# A minibinder for lipopolysaccharide heptosyltransferase 1

The target was lipopolysaccharide heptosyltransferase 1 from Pasteurellaceae, possibly a single domain of the protein. This enzyme adds a heptose sugar to the inner core of lipopolysaccharide.

Target sequence: MIFFHSTTRDEKHWLEQEWKNLIEKMTALSVQIRLPWGNEKEKARAERLAQGKANVVVLPHLSLTDLAQQIAASQAVVSVDTGLAHLTAALDKPNITLYGATDPKLIGCYGKNQQYLFASNMAEISAEQVFSMLESRLNCCQ

Starting binder, 72 residues: ANLLRRALKRMLEWFARRYGRKRYAAEIRAATSAKSLYDILEELEEETEDIDDDFDLEFFIRLLREVEEEEA

Modelled complex:
Amino acid sequence: MIFFHSTTRDEKHWLEQEWKNLIEKMTALSVQIRLPWGNEKEKARAERLAQGKANVVVLPHLSLTDLAQQIAASQAVVSVDTGLAHLTAALDKPNITLYGATDPKLIGCYGKNQQYLFASNMAEISAEQVFSMLESRLNCCQ
Amino acid sequence: ANLLRRALKRMLEWFARRYGRKRYAAEIRAATSAKSLYDILEELEEETEDIDDDFDLEFFIRLLREVEEEEA
Repeated sequence: MIFFHSTTRDEKHWLEQEWKNLIEKMTALSVQIRLPWGNEKEKARAERLAQGKANVVVLPHLSLTDLAQQIAASQAVVSVDTGLAHLTAALDKPNITLYGATDPKLIGCYGKNQQYLFASNMAEISAEQVFSMLESRLNCCQ
Repeated sequence: ANLLRRALKRMLEWFARRYGRKRYAAEIRAATSAKSLYDILEELEEETEDIDDDFDLEFFIRLLREVEEEEA
């Protein structure tokens, strides 16, 4: 799994506590979670999310070519509204994209295997909702 | 491996359709170089007055640069 946790505007970010809650739930599935980053702020966030979690790996700094390889090799992606969500869609990988400050009907990913959660505010999207969708997707592939 | 170039072309086609510019789709599909895709992106940006910051144009530019480096 890859979690794209960082994006351009602050209001497009999912609550860091909700990312932590989702990681806790994912432990039950025995799935490795990989966290990419592009700058020091994003690296620091990734390190906070990975703290104390054996199933979470902060990736080294990757080129977009290397990151595309990581996406292509992954089972699925959870993403905020970022260019990496669109890259994931273009690579035909299962993806759940979270929209709280933007309208997914206007800016959402094209392609198959794309799902999303939309609320009027990112704080209204819970880790429980995301985990429920992921569990359904992962069981379907089994 | 042209994985990134193929993804970039699909993303650029989706961008063109999102802003009502689907006449570029054939030109995008025919493009064989990062330079051709740069030219198309510049034309799309100039013709599209309502590109919002949420689209992350800087990300497309980074993708184009990486594809160009792979082609060099």

The site centred on two largely hydrophobic helical stretches of the target, L64 to A72 and G83 to L91. Around them lay the basic R9 and K12, the acidic D92, and a segment running from T102 to G111. The binder met this surface with helix 1, helix 4 and the acidic loop preceding helix 4.

Every structure and binding outcome described here was computed, and none was measured. Each design was built on, and compared with, the best one so far, called the reference.

## The ends of helix 1, helix 4 and the acidic loop

The first design combined R18D and F59A and scored far below the starting binder. Binder R18 in helix 1 had hydrogen-bonded to the backbone of target L106 and rested on I107, while binder F59 in helix 4 had lain against target L64, G83, L84 and L87. The model could not place the mutant reliably, and the loss could not be assigned to either mutation alone.

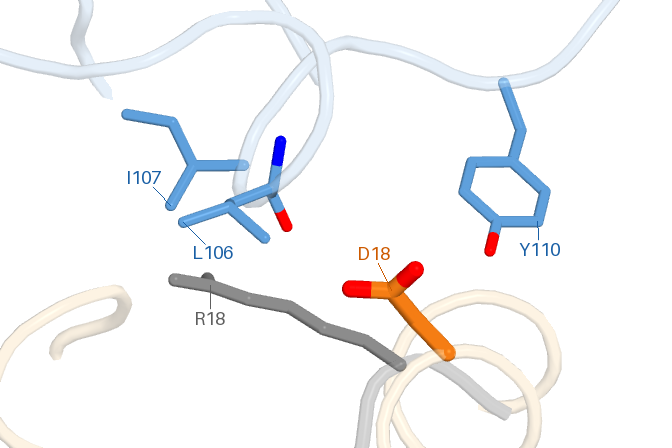
R18D, laid onto the earlier pose near target L106, I107 and Y110, with the old side chain gray, the new one orange and target residues blue. Each close-up shows one of several predicted models, with close polar atoms joined by dashes; the text counts only contacts that most of the models share.

D54G, in the binder's acidic loop, had a roughly neutral predicted effect and was not kept. The aspartate had formed salt bridges with target R9 and K12 and touched T102, whereas glycine only grazed target I107. Those charge pairs apparently contributed little, as often happens when water competes for exposed charges.

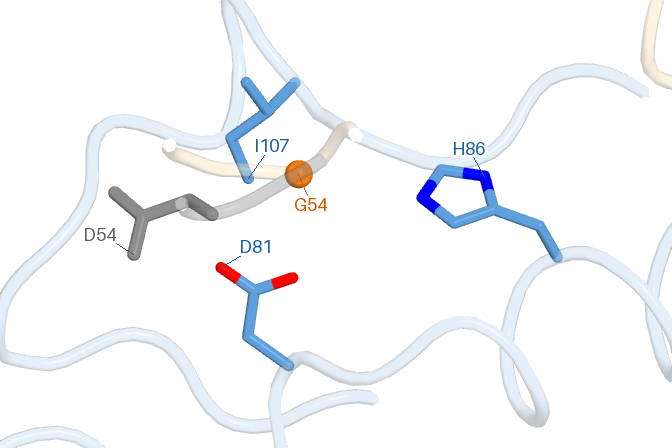
D54G with the old binder laid onto the new pose, beside target D81, H86 and I107.

A1S made the binder more likely to bind, by the model, and became the reference. Neither residue at the binder's N-terminus kept a steady contact with the target, although binder L3 newly reached target Q69. Serine can cap the start of a helix and may have settled helix 1, but the contacts offered no direct explanation.

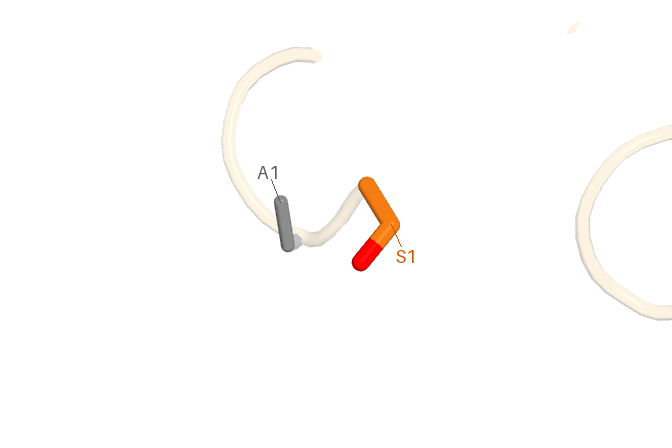
A1S, with no target residue close enough to be drawn.

With R18I, the modelled interaction got weaker. In the reference, the arginine hydrogen-bonded to the backbone of target L106 and G108 and lay against I107 and Y110. Isoleucine has no side-chain donor and merely brushed L106. Binder W14 also shifted from target A89 and A90 toward H86, so the mutation may have loosened this whole end of the helix.

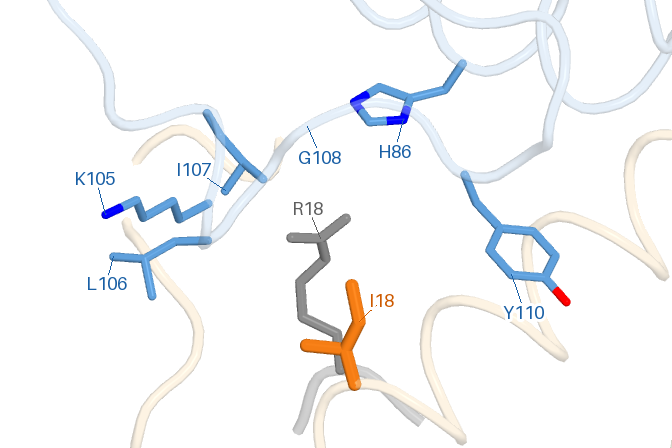
R18I beside target H86, K105 to G108, and Y110.

## The surface around target H86, I107 and Y110

The pair M11A and D56N scored far below the reference. Binder M11 in helix 1 had covered target H86, L87 and A90, and alanine scarcely reached A90. In the loop, binder D56 had lightly touched target T8 and G83, which asparagine no longer did. Binder R10 also lost its salt bridge to target D92. Lost hydrophobic packing was a plausible cause, but this design could not separate the two mutations.

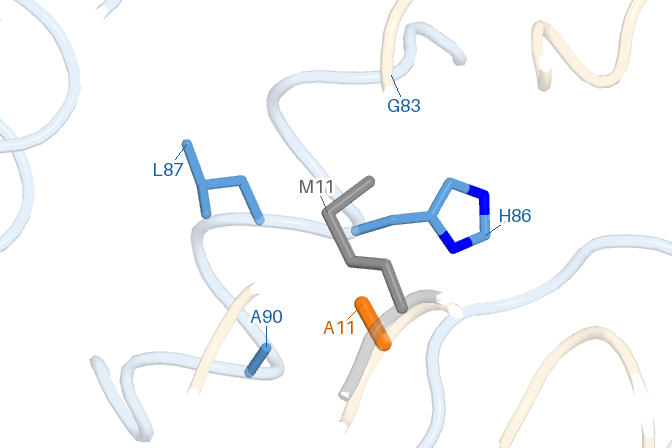
M11A facing target G83, H86, L87 and A90.

S36E and F55Y together had a positive predicted effect, and both were carried forward. Binder position 36, in helix 3, stayed clear of the target. In the loop, Y55 settled against target I107, where phenylalanine had made no steady contact. Binder D54 regained a salt bridge to target K12, which had come and gone between models, and binder E66 hydrogen-bonded to target S63. Tyrosine suits a partly exposed hydrophobic edge, though neither mutation was tested alone.

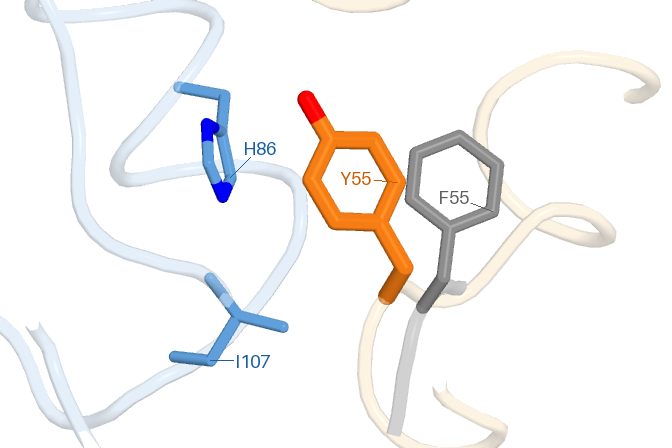
F55Y near target H86 and I107.

W14V left the binder less likely to bind, by the model. The tryptophan in helix 1 had spanned target A89, A90, Y110 and G111, while valine reached only Y110. Binder R18 lost its own contact with Y110, and the salt bridges of binder R10 and D54 disappeared. A surface made largely of small side chains probably needed a broad ring to cover it.

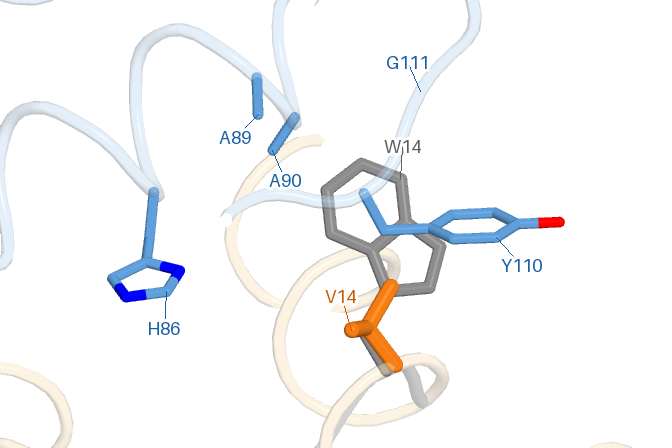
W14V beside target H86, A89, A90, Y110 and G111.

R18H scored about level with the reference, so arginine stayed. By then, arginine was hydrogen-bonding to the backbone of target K105, L106 and G108. Histidine kept the bond to L106, added one to target Y110 and lay against both residues. Set beside the isoleucine result, this suggested that polar bonding to this segment mattered more than arginine itself.

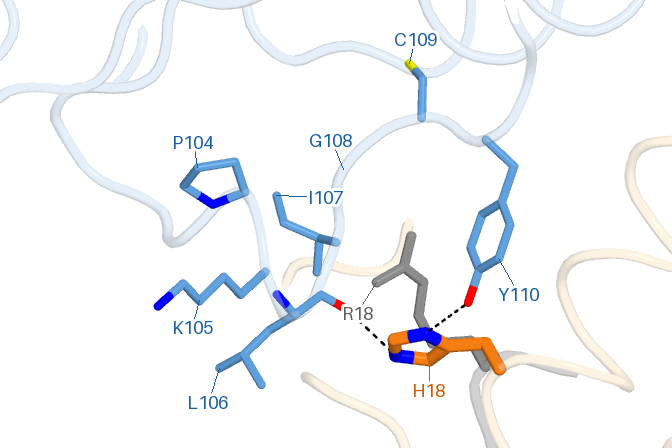
R18H beside the target segment P104 to Y110.

## Helix 1 against target L91 and L106

The modelled interaction got weaker with A7L and E70H together. Binder A7 had touched only target L91, and leucine also reached L87 and A90. However, binder L3 lost target A68 and L91, and binder L4 lost target L64, as though the extra bulk had levered the start of helix 1 away. In helix 4, H70 kept the hydrogen bond to target T65 but lost the glutamate's packing against it. Either mutation could have contributed.

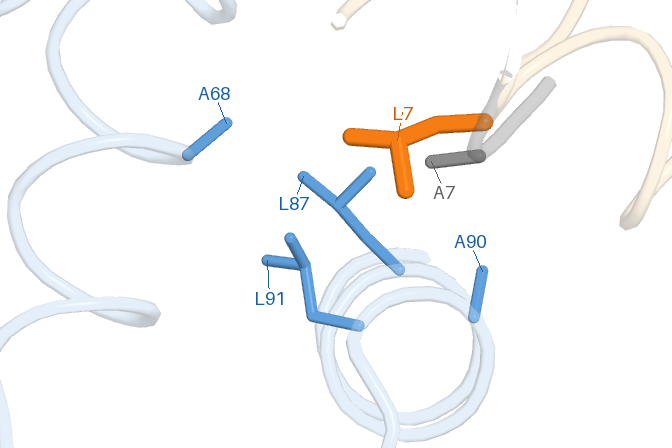
A7L among target A68, L87, A90 and L91.

A7Q alone had a strongly negative predicted effect. Alanine had sat against target L91, but no dependable binding arrangement emerged with glutamine. A long polar side chain was probably hard to bury there. Both replacements tried at binder position 7 were consistent with a tight space suited to a small residue.

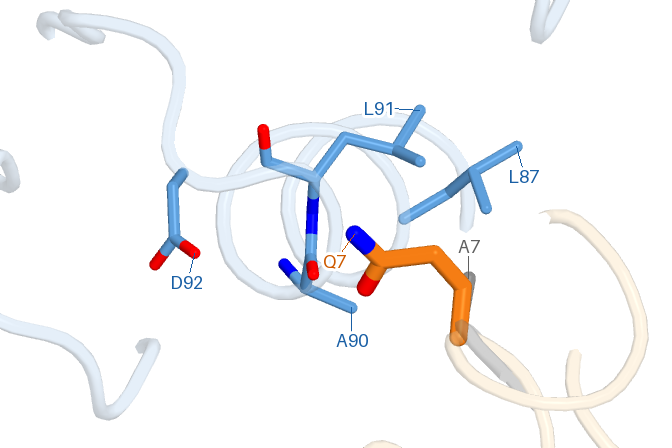
A7Q, laid onto the earlier pose near target L87, A90, L91 and D92.

R18L made the binder far less likely to bind, by the model. The arginine's hydrogen bonds to the target backbone vanished, leaving only faint contact with L106 and Y110. Binder D52 and Y55 also came away from target I107. Like isoleucine, leucine apparently could not replace polar bonding, despite the hydrophobic neighbours. The contacts did not clearly show why it fared worse than isoleucine.

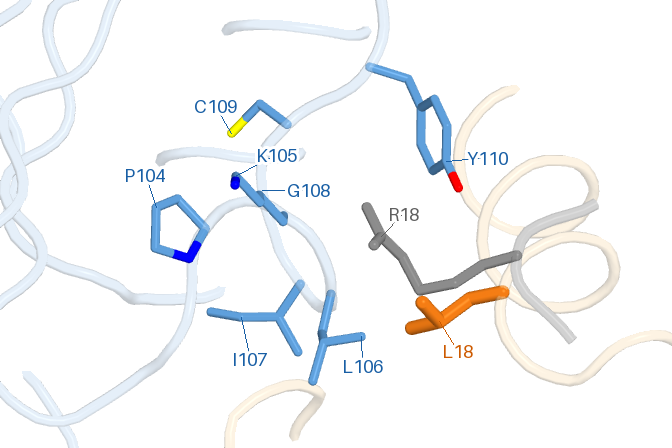
R18L beside the target segment P104 to Y110.

## Helix 4 and the edge at target D92

F60Y, in helix 4, scored above the reference and replaced it. Phenylalanine had made no steady target contact, and tyrosine just reached target H86. Binder D54 lay closer against target K12, but binder R18 lost its bond to target L106, binder F59 left target L87, and binder E66 lost its bond to target S63. These mixed changes did not readily account for the gain.

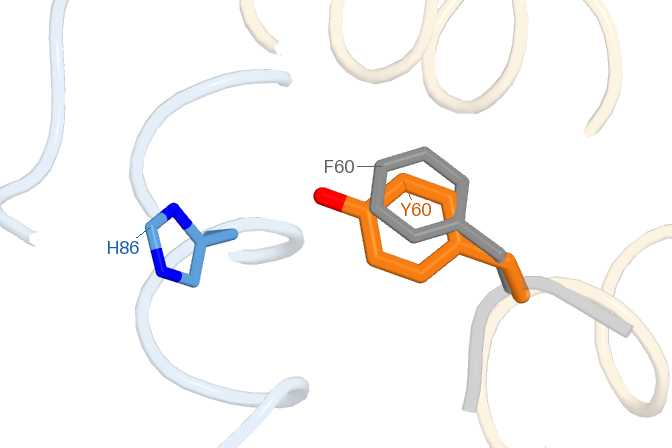
F60Y near target H86.

The predicted effect of R10E was negative. Binder R10 in helix 1 had lain against target A90, hydrogen-bonded to its backbone and formed a salt bridge with target D92. Glutamate kept only the packing. It also brought a negative charge near D92, so either repulsion or the lost bonds could have been responsible.

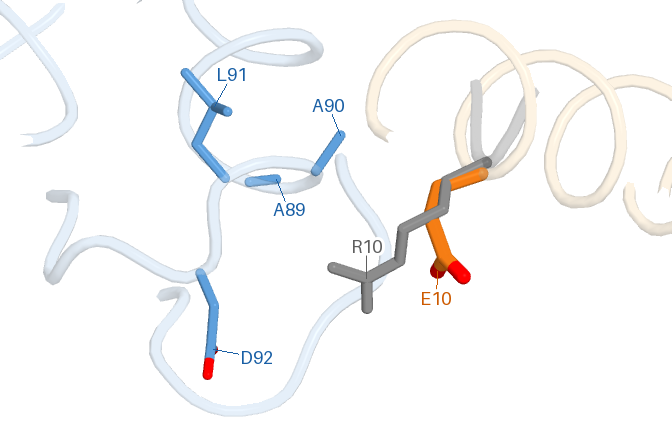
R10E beside target A89, A90, L91 and D92.

F59Q made the modelled interaction much weaker. The binder's phenylalanine had rested on target L64, G83 and L84. Glutamine left both leucines for target T8 and T82, and hydrogen-bonded to T82 and the G83 backbone. Binder D56 also gained polar contacts with target T8 and K12. The new bonds apparently could not compensate for uncovering the hydrophobic patch.

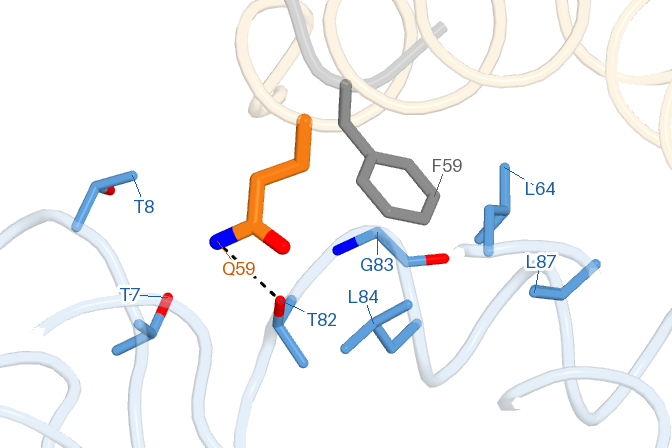
F59Q among target T8, L64, T82, G83, L84 and L87.

R10I left the predicted likelihood of binding about unchanged and was not adopted. Like glutamate, isoleucine stayed against target A90 while giving up the backbone hydrogen bond and the salt bridge to D92. Those bonds therefore seemed dispensable, making charge repulsion the likelier explanation for R10E.

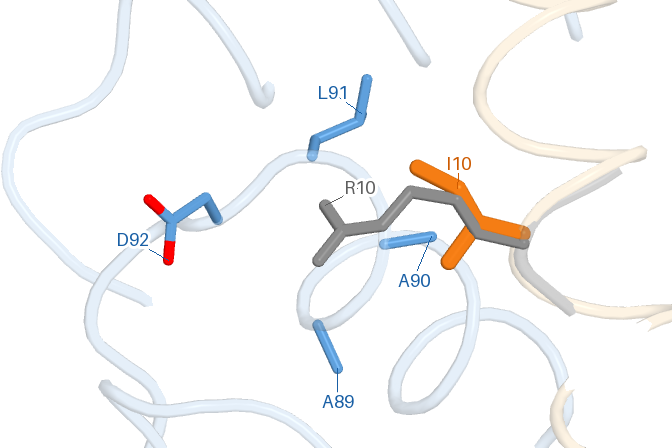
R10I beside target A89, A90, L91 and D92.

R62E, in helix 4, also scored about the same, and the reference stood. Arginine had leaned on target L64, which glutamate only skimmed, and binder E66 lost its hydrogen bond to the L64 backbone. Tolerance of a charge reversal suggested that this position was peripheral.

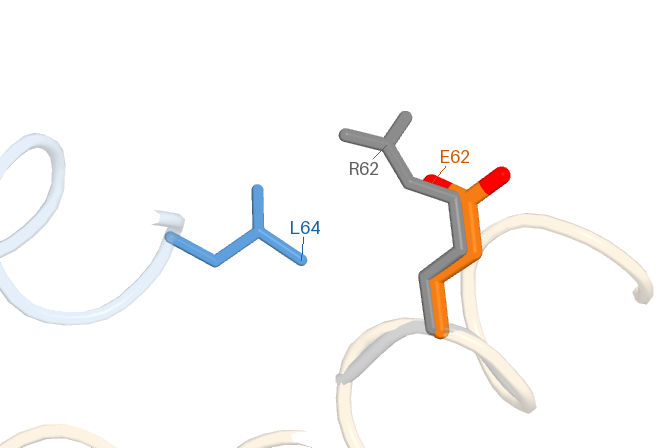
R62E next to target L64.

## The rim near target T8, T65 and Y110

D56S had a large negative predicted effect. The binder's aspartate had only grazed target T8, and serine made no steady contact. Binder D54 lost target T102, while binder R18 swapped its backbone bond from target K105 to L106. Such small changes did not explain the drop. Aspartate may have shaped the loop leading into helix 4, or complemented the nearby basic target residues. The result also meant that D56N could have contributed to the earlier loss with M11A.

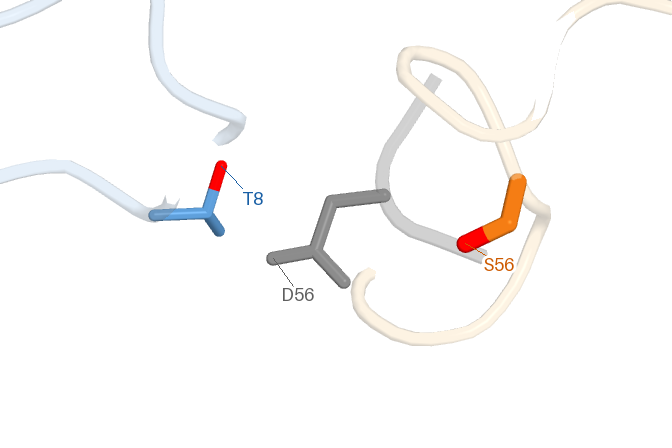
D56S near target T8.

With E66N, the modelled interaction held steady, and glutamate was retained. Both side chains at this helix 4 position lay against target L64 and hydrogen-bonded to T65 and to the backbone of L64 and T65. The site seemed to need a hydrogen-bond partner rather than a negative charge.

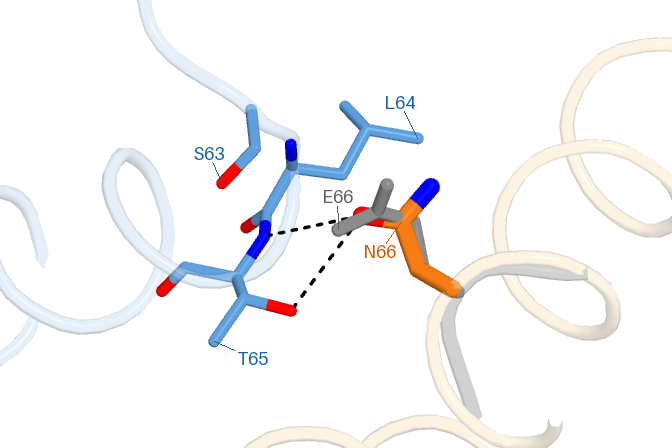
E66N beside target S63, L64 and T65.

R17K, in helix 1, made no clear difference to the prediction and was not kept. Lysine rested on target Y110 as arginine had, although binder R62 lost contact with target L64. Either long basic side chain appeared able to lie along the tyrosine ring.

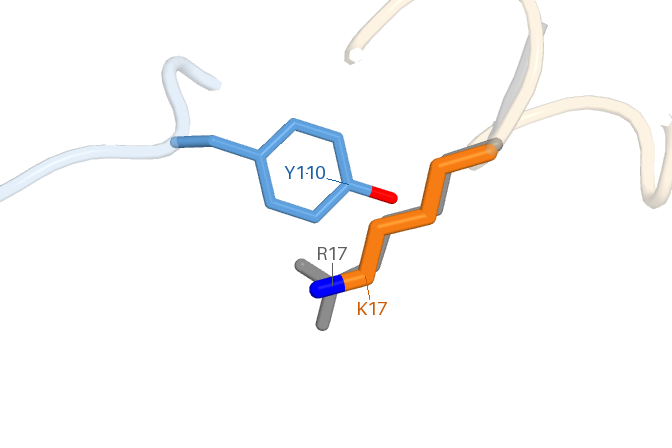
R17K next to target Y110.

## The interface as a whole

The best design carried A1S, S36E, F55Y and F60Y. It scored far above the starting binder, and its interface was predicted with confidence.

Final sequence: SNLLRRALKRMLEWFARRYGRKRYAAEIRAATSAKELYDILEELEEETEDIDDDYDLEFYIRLLREVEEEEA

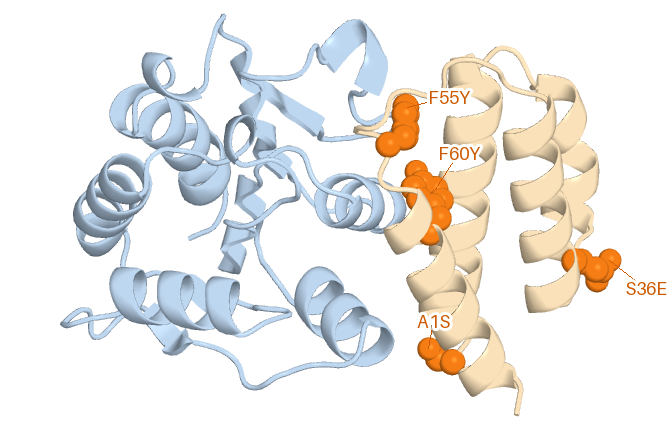
The final complex, with the target pale blue, the binder pale orange and the side chains that differ from the start as orange spheres.

The predictions favored a hydrophobic centre, with binder F59 over target L64, G83 and L84, binder W14 across target A89, A90, Y110 and G111, and a small residue at binder position 7 against target L91. Binder L3, L4, M11 and L63 completed this surface, though none was tested alone. At the edges, the model preferred arginine or histidine at binder position 18 to bond with the backbone around target L106, and aspartate at 56. Tyrosine at 60 helped, as did tyrosine at 55 paired with E36, and serine at 1.

Binder positions 17, 54, 62 and 66 each tolerated the substitution tried, and position 10 accepted isoleucine. By the model, the changes to avoid were an acidic residue facing target D92, a larger side chain at binder position 7, a small one at 14, an aliphatic one at 18, replacement of D56, and a polar side chain in place of F59.